The target is an integrase catalytic domain-containing protein from Gammaproteobacteria, possibly a single domain of it: MRFRFIQQHGQHLSVSFLCQALAVSRSGYYQWRLKRGATSPRRQAQQQRDRAISKAFDDSKSRDGARRIQAELIDRGMCHDIKTISDSMRRQRLTPKAAKKFKVTTDSNHKLPVAPNLLDRDFNADAPNQKWAGDITYLYTSEGWLYLAVMIDLYSRAVIGWSMSSRMTADLACDALQMALYRRSFPEDVIVHSDRGSQYCSGAYRGLTEQHKLQQSMSRRGNCWDNACVESFFHSLKVEAIHDEPLMNREEMRRAVFEYIEVDYNRKRRHSALGYLSPEKYEMKLVA

The starting design is a minibinder of 83 residues: MSKKERKELKKQLEKLSIEELHELGSELHQEKGGPSEDMKKLVKILYKVESALFEGIEVSKKDRKKLIKYSIKIFEQIVEKLQ

The two are predicted to dock like this:
Amino acid sequence: MRFRFIQQHGQHLSVSFLCQALAVSRSGYYQWRLKRGATSPRRQAQQQRDRAISKAFDDSKSRDGARRIQAELIDRGMCHDIKTISDSMRRQRLTPKAAKKFKVTTDSNHKLPVAPNLLDRDFNADAPNQKWAGDITYLYTSEGWLYLAVMIDLYSRAVIGWSMSSRMTADLACDALQMALYRRSFPEDVIVHSDRGSQYCSGAYRGLTEQHKLQQSMSRRGNCWDNACVESFFHSLKVEAIHDEPLMNREEMRRAVFEYIEVDYNRKRRHSALGYLSPEKYEMKLVA
Amino acid sequence: MSKKERKELKKQLEKLSIEELHELGSELHQEKGGPSEDMKKLVKILYKVESALFEGIEVSKKDRKKLIKYSIKIFEQIVEKLQ
């Protein structure tokens, strides 16, 4: 109000006089003028971009890098190149949780899967409910292990079934498969793949696959590439939702895993193999 | 545990492969349980080593030493509890 009046009449009356008459400082007026100039159209555009990038980063729970943020912003109607987004993230100190420096060594005696980008060729499913993959991991909690079994649809990488237990029982794998069957409305003739672990060789698990007319498939001994999609999911879960958190008890871990799978991974997590769509969005393009 | 026993345990752990060290550290975590600073550090290094093994990255000497260090600390606490 007062500064606007000074600006309007400063051509005819001295700015010094107007500041004195309105009881404001001359330096305050010129700083107000400078902020108006500093909020030029170009600077406002940068500020708008920075806010949009920060919001997209926060909406990912500090997980997305520049490429995923770019894809998210395109969906929000904003097109910015990777360098612009990367520079903004650096200026704002937005560091993704999954940002790691990895070196591949020549002396690695592989008992582990090959790098995830080779897996894109191994997921040759043309539609949902053609091929599912299941696996079990354990998570380190303050109370000891918490086992997690998952079932992933290889078409979309969606986690369609999961179960957690403090004990490795026959029900762990079966409950994950039953959840997947329920969520997918009991499809038949699905190839259900796992490693040769004892839980998947159990009579209970085999009986469930036979009852629902599924085709059970297992990895050959030492062939980890067949289950690498599930192993990549477990790695992403640990890095993105667990690694940077304080040590959790089992109850806290159950809640963190539930939120990661059902709120973040399936609905929001963009995958390069899916053209930077989330599993849910990738499956929705078939319906649309 | 005595200084002699701790030194012998460390010597045995230093002979293990990184995969064997990770497996032992994971088993010690399961056996002991409970929140503590030592447990927090053991779990942190277990996850870090597991991630490196998944990516095919050689585990640094520093991280290997941390895994050994906190495995020994948890092992000592288990032994003390059993006595």

All structures and outcomes here come from computed models of the complex, and none is measured.

The binder sits on the target through its second and third helices and the loop between them. From helix 2, H22, S26, H29 and Q30 meet the target's strand residues Y140 and W145, while binder G34 makes a backbone hydrogen bond with target S142. From helix 3, V43, L46 and Y47 also gather around target Y140. Further along, binder E50 forms a salt bridge with target K238, and binder F54 and E55 reach target H235. Each step alters the parent sequence, meaning the best design so far.

Problem 1. Does Y to R at position 47 improve predicted binding to the target?

Solution. No, it makes predicted binding far worse. In helix 3 of the parent, Y47 hydrogen bonds to the backbone of target Y140 and rests against target Y140, K238 and I242. With arginine, the binder cannot be placed reliably. Losing the ring and bringing a positive charge near K238 may both contribute.

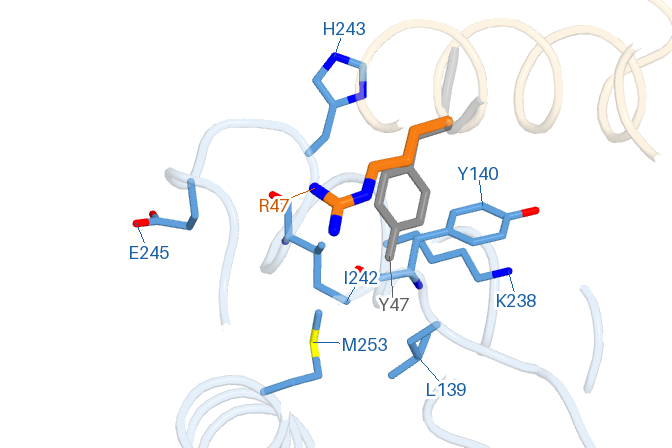
Y to R at position 47, overlaid on the parent's pose, with the old side chain gray, the new one orange and target residues including Y140, K238 and I242 blue. Each close-up shows one of several predicted models, with close polar atoms joined by dashes; the discussion ignores those that don't recur across predictions.

Problem 2. Tag the variant with A to L at position 52 as better, worse or a tie for predicted binding.

Solution. Better. A52, in helix 3, makes no lasting contact, whereas leucine reaches target T105. The longer nonpolar side chain probably adds packing at the edge of the interface. L52 joins the parent sequence.

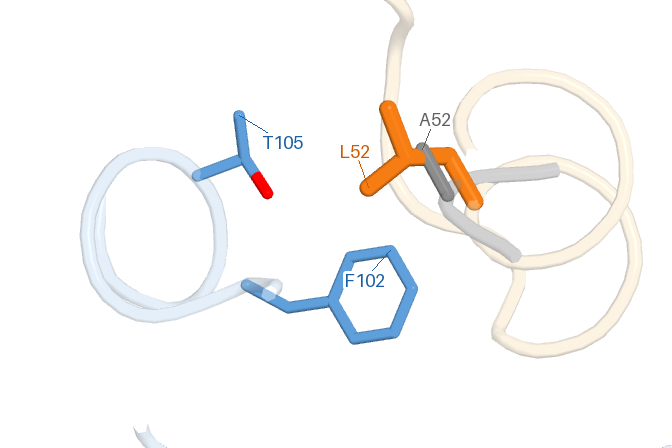
A to L at position 52, with target F102 and T105.

Problem 3. State whether combining Y to R at position 47, E to Q at position 55 and E to M at position 58 is favourable or unfavourable for modelled binding.

Solution. Strongly unfavourable. In the parent, Y47 has its earlier contacts plus target H243, E55 hydrogen bonds to target H235, and loop residue E58 grazes target N109. The variant has no dependable arrangement on the target. Given step 1, R47 may be enough to explain this, so the other two substitutions cannot be judged.

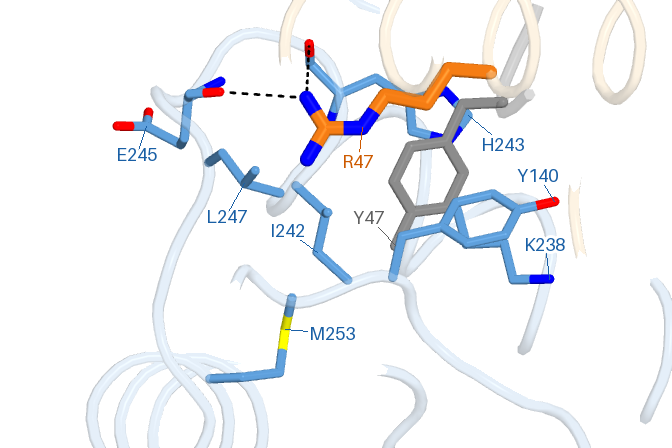
Y to R at position 47, with target Y140, K238, I242 and H243.

Problem 4. Would Y to L at position 47 be expected to hurt the binder's grip on the target?

Solution. Yes, it is predicted to weaken binding greatly, and no trustworthy complex emerges. Leucine is hydrophobic and uncharged, but it has neither tyrosine's flat ring nor a hydroxyl to offer the backbone of target Y140. This suggests that arginine's charge is not the whole trouble in step 1.

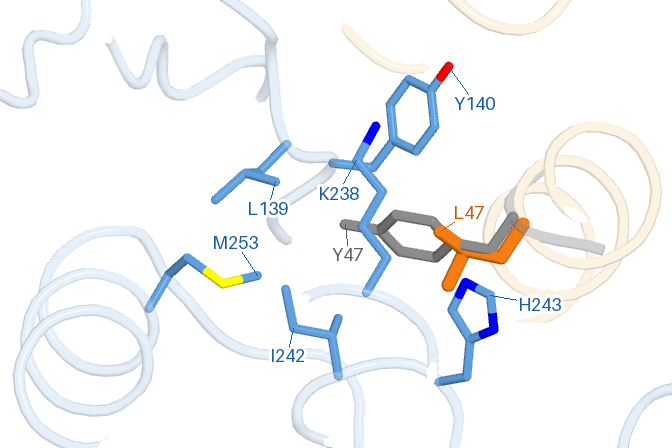
Y to L at position 47, overlaid on the parent's pose beside target Y140, K238 and I242.

Problem 5. After L to I at position 52, is this a worse binder in the model than the parent sequence?

Solution. Yes, it is predicted to bind worse. Isoleucine fails to keep leucine's contact with target T105. Elsewhere, binder S26 loses a hydrogen bond to target W145, and binder P35 stops resting on target S142. The two side chains are the same size, so shape likely matters: isoleucine branches closer to the backbone. L52 stays.

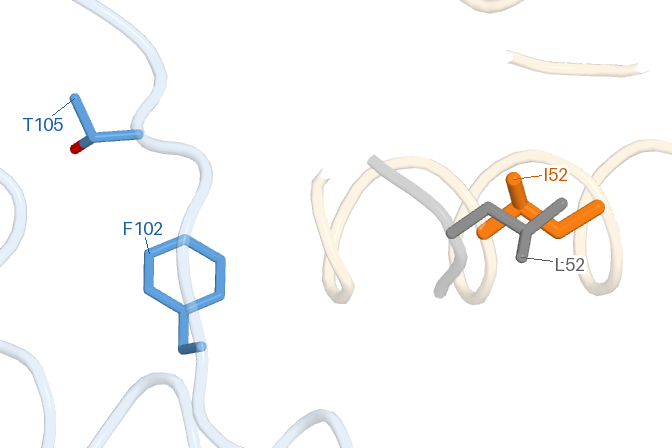
L to I at position 52, with target F102 and T105.

Problem 6. Is the variant with P to D at position 35 predicted to be worse at binding than the parent sequence?

Solution. No, it is predicted to be better. P35, in the binder's loop, lies against target S142, while aspartate only brushes target S142 and L247. The binder shifts, so that its S26 gains a hydrogen bond to target Y138 and its H29 loses contact with target W145. Removing the rigid proline may let the loop settle differently, since aspartate's own contacts hardly explain the gain. D35 is carried forward.

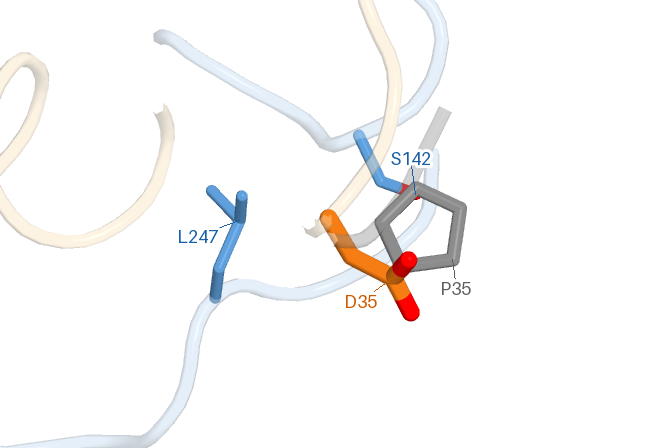
P to D at position 35, with target S142 and L247.

Problem 7. Does combining K to N at position 15, S to A at position 26 and G to K at position 33 improve predicted binding?

Solution. No, it makes predicted binding far worse, leaving the binder's placement uncertain. In the parent, K15 in helix 1 has no consistent target contact, and loop residue G33 just reaches target S142. S26 in helix 2 hydrogen bonds to target Y138 and W145 and lies against Y138 and Y140. This step cannot divide the blame among the three.

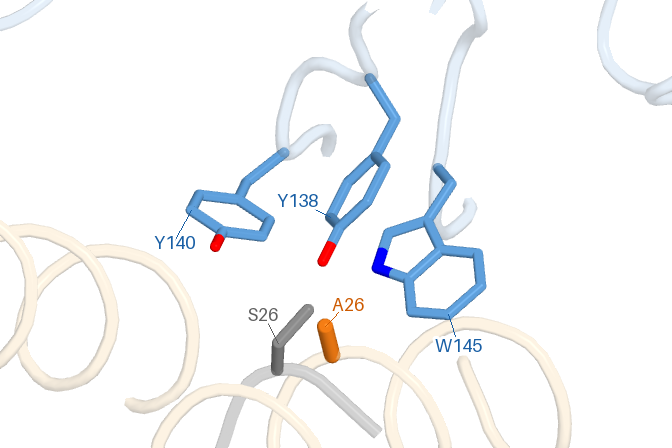
S to A at position 26, overlaid on the parent's pose beside target Y138, Y140 and W145.

Problem 8. Tag the variant with only G to K at position 33 as better, worse or a tie for predicted binding.

Solution. Worse, by a wide margin, with no reliable bound structure. Glycine's faint contact with target S142 does not account for so large a loss. Glycine permits unusual backbone angles, so the loop may struggle to accept lysine in this particular sequence.

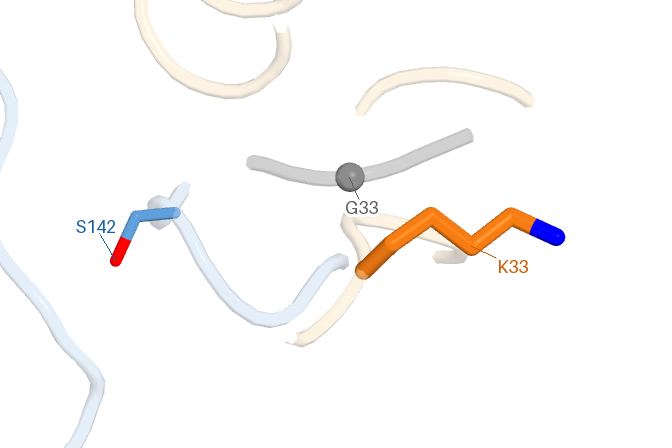
G to K at position 33, overlaid on the parent's pose beside target S142.

Problem 9. State whether Y to E at position 47 is favourable or unfavourable for modelled binding.

Solution. Very unfavourable, and the model cannot settle on a complex. Glutamate could in principle pair with target K238, but it probably cannot replace the ring's packing among target Y140, K238, I242 and H243. Positive, nonpolar and negative replacements all fare badly here, which points to a need for tyrosine's shape, its hydrogen bond or both.

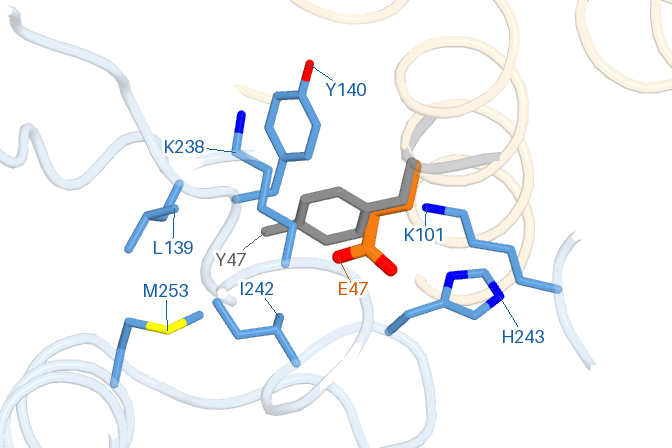
Y to E at position 47, overlaid on the parent's pose beside target Y140, K238, I242 and H243.

Problem 10. Would L to V at position 46 be expected to hurt the binder's grip?

Solution. Yes, predicted binding weakens sharply. L46, in helix 3, presses against target Y140, and the valine variant finds no convincing fit. Valine is shorter and less suited to helices, so it may fall short of the ring or unsettle the helix next to binder Y47.

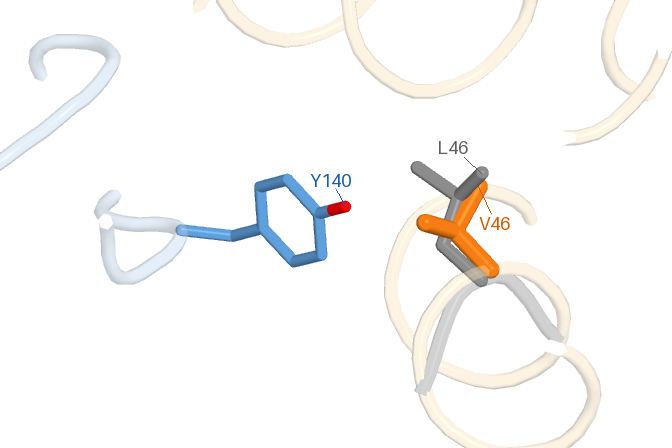
L to V at position 46, overlaid on the parent's pose beside target Y140.

Problem 11. After S to A at position 26, G to K at position 33 and L to F at position 67, is this a worse binder in the model than the parent sequence?

Solution. No, it is predicted to bind far better. A26 gives up serine's side-chain hydrogen bonds but keeps the packing against target Y138 and Y140 and the backbone hydrogen bond to target W145. Where G33 grazes target S142, K33 lies along target E143 and G144, and its positive charge may suit the acidic E143. The binder shifts, and its E50 gains a hydrogen bond to target Y140 while its H22 loses one.

Position 67, in helix 4, has no regular target contact before or after. Yet step 7 shares A26 and K33 and differs only at positions 15 and 67. F67 might adjust the binder's internal packing, or N15 might be harmful, but the contacts do not settle this. All three substitutions enter the parent sequence together.

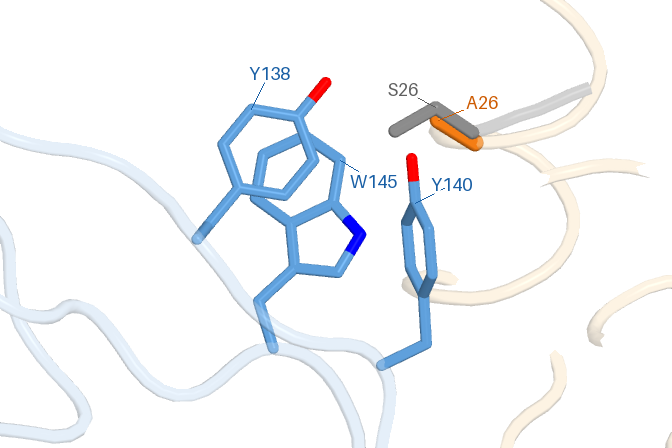
S to A at position 26, with target Y138, Y140 and W145.

Problem 12. Is the variant with Y to R at position 47 predicted to be worse at binding than this new parent sequence?

Solution. Yes, it is predicted to be far worse. Y47 still bonds to the backbone of target Y140 and nestles against target K238, I242 and H243, and arginine again leaves the complex poorly defined. The gains elsewhere apparently cannot make up for this tyrosine.

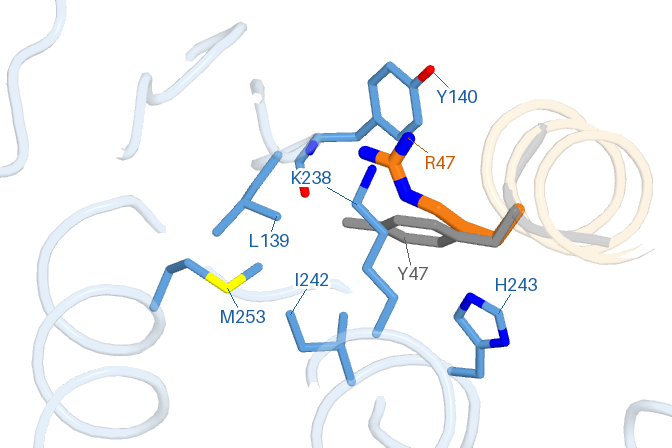
Y to R at position 47, overlaid on the parent's pose beside target Y140, K238, I242 and H243.

Problem 13. Does H to L at position 29 improve predicted binding?

Solution. No, it makes predicted binding much worse. H29, in helix 2, touches target Y140 and G144 and hydrogen bonds to the backbone of target T141. Leucine keeps only the Y140 contact, the binder moves, and its K40 parts from target L247. Histidine's polar ring probably helps position the helix through a bond that leucine's side chain cannot make.

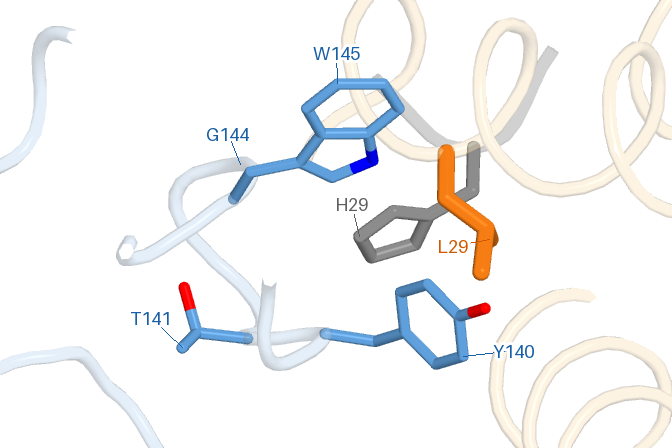
H to L at position 29, with target Y140, T141, G144 and W145.

Problem 14. Tag the variant with Q to I at position 30, K to E at position 40 and E to F at position 55 as better, worse or a tie for predicted binding.

Solution. Far worse, with no credible placement on the target. In the parent, Q30 in helix 2 leans on target W145 and hydrogen bonds to its backbone. In helix 3, K40 meets target L247 and E55 meets target H235. Isoleucine cannot supply glutamine's hydrogen bond, but the charge reversal or the bulky phenylalanine could equally be responsible.

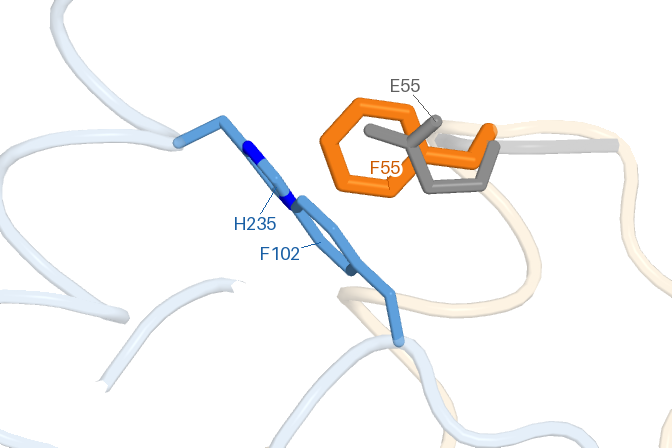
E to F at position 55, overlaid on the parent's pose beside target F102 and H235.

The best design overall comes from step 11. It carries A26, K33, D35, L52 and F67, and is predicted to bind far better than the start, with a confidently modelled interface.

Its sequence is: MSKKERKELKKQLEKLSIEELHELGAELHQEKKGDSEDMKKLVKILYKVESLLFEGIEVSKKDRKKFIKYSIKIFEQIVEKLQ

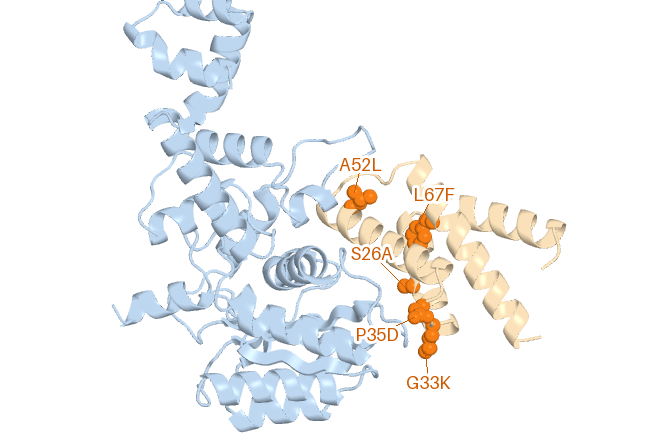
The whole final complex, with the target pale blue, the binder pale orange and the side chains that differ from the start as orange spheres.

The predictions favour a binder that surrounds target Y140 with close packing and hydrogen bonds to the nearby backbone. On the binder, that means tyrosine at 47, leucine at 46 and a hydrogen-bonding histidine at 29. Binder Q30 and G34 add bonds to the target's backbone, E50 pairs with target K238, and V43 and F54 supply nonpolar packing, although none of these is tested alone. Aspartate is preferred to proline at 35. Leucine is preferred to alanine or isoleucine at 52, though its contact with target T105 is not part of the final interface. A26, K33 and F67 are favoured as a set.

The predictions argue against arginine, leucine or glutamate at 47, valine at 46, leucine at 29, lysine introduced alone at 33, and the combination of I30, E40 and F55.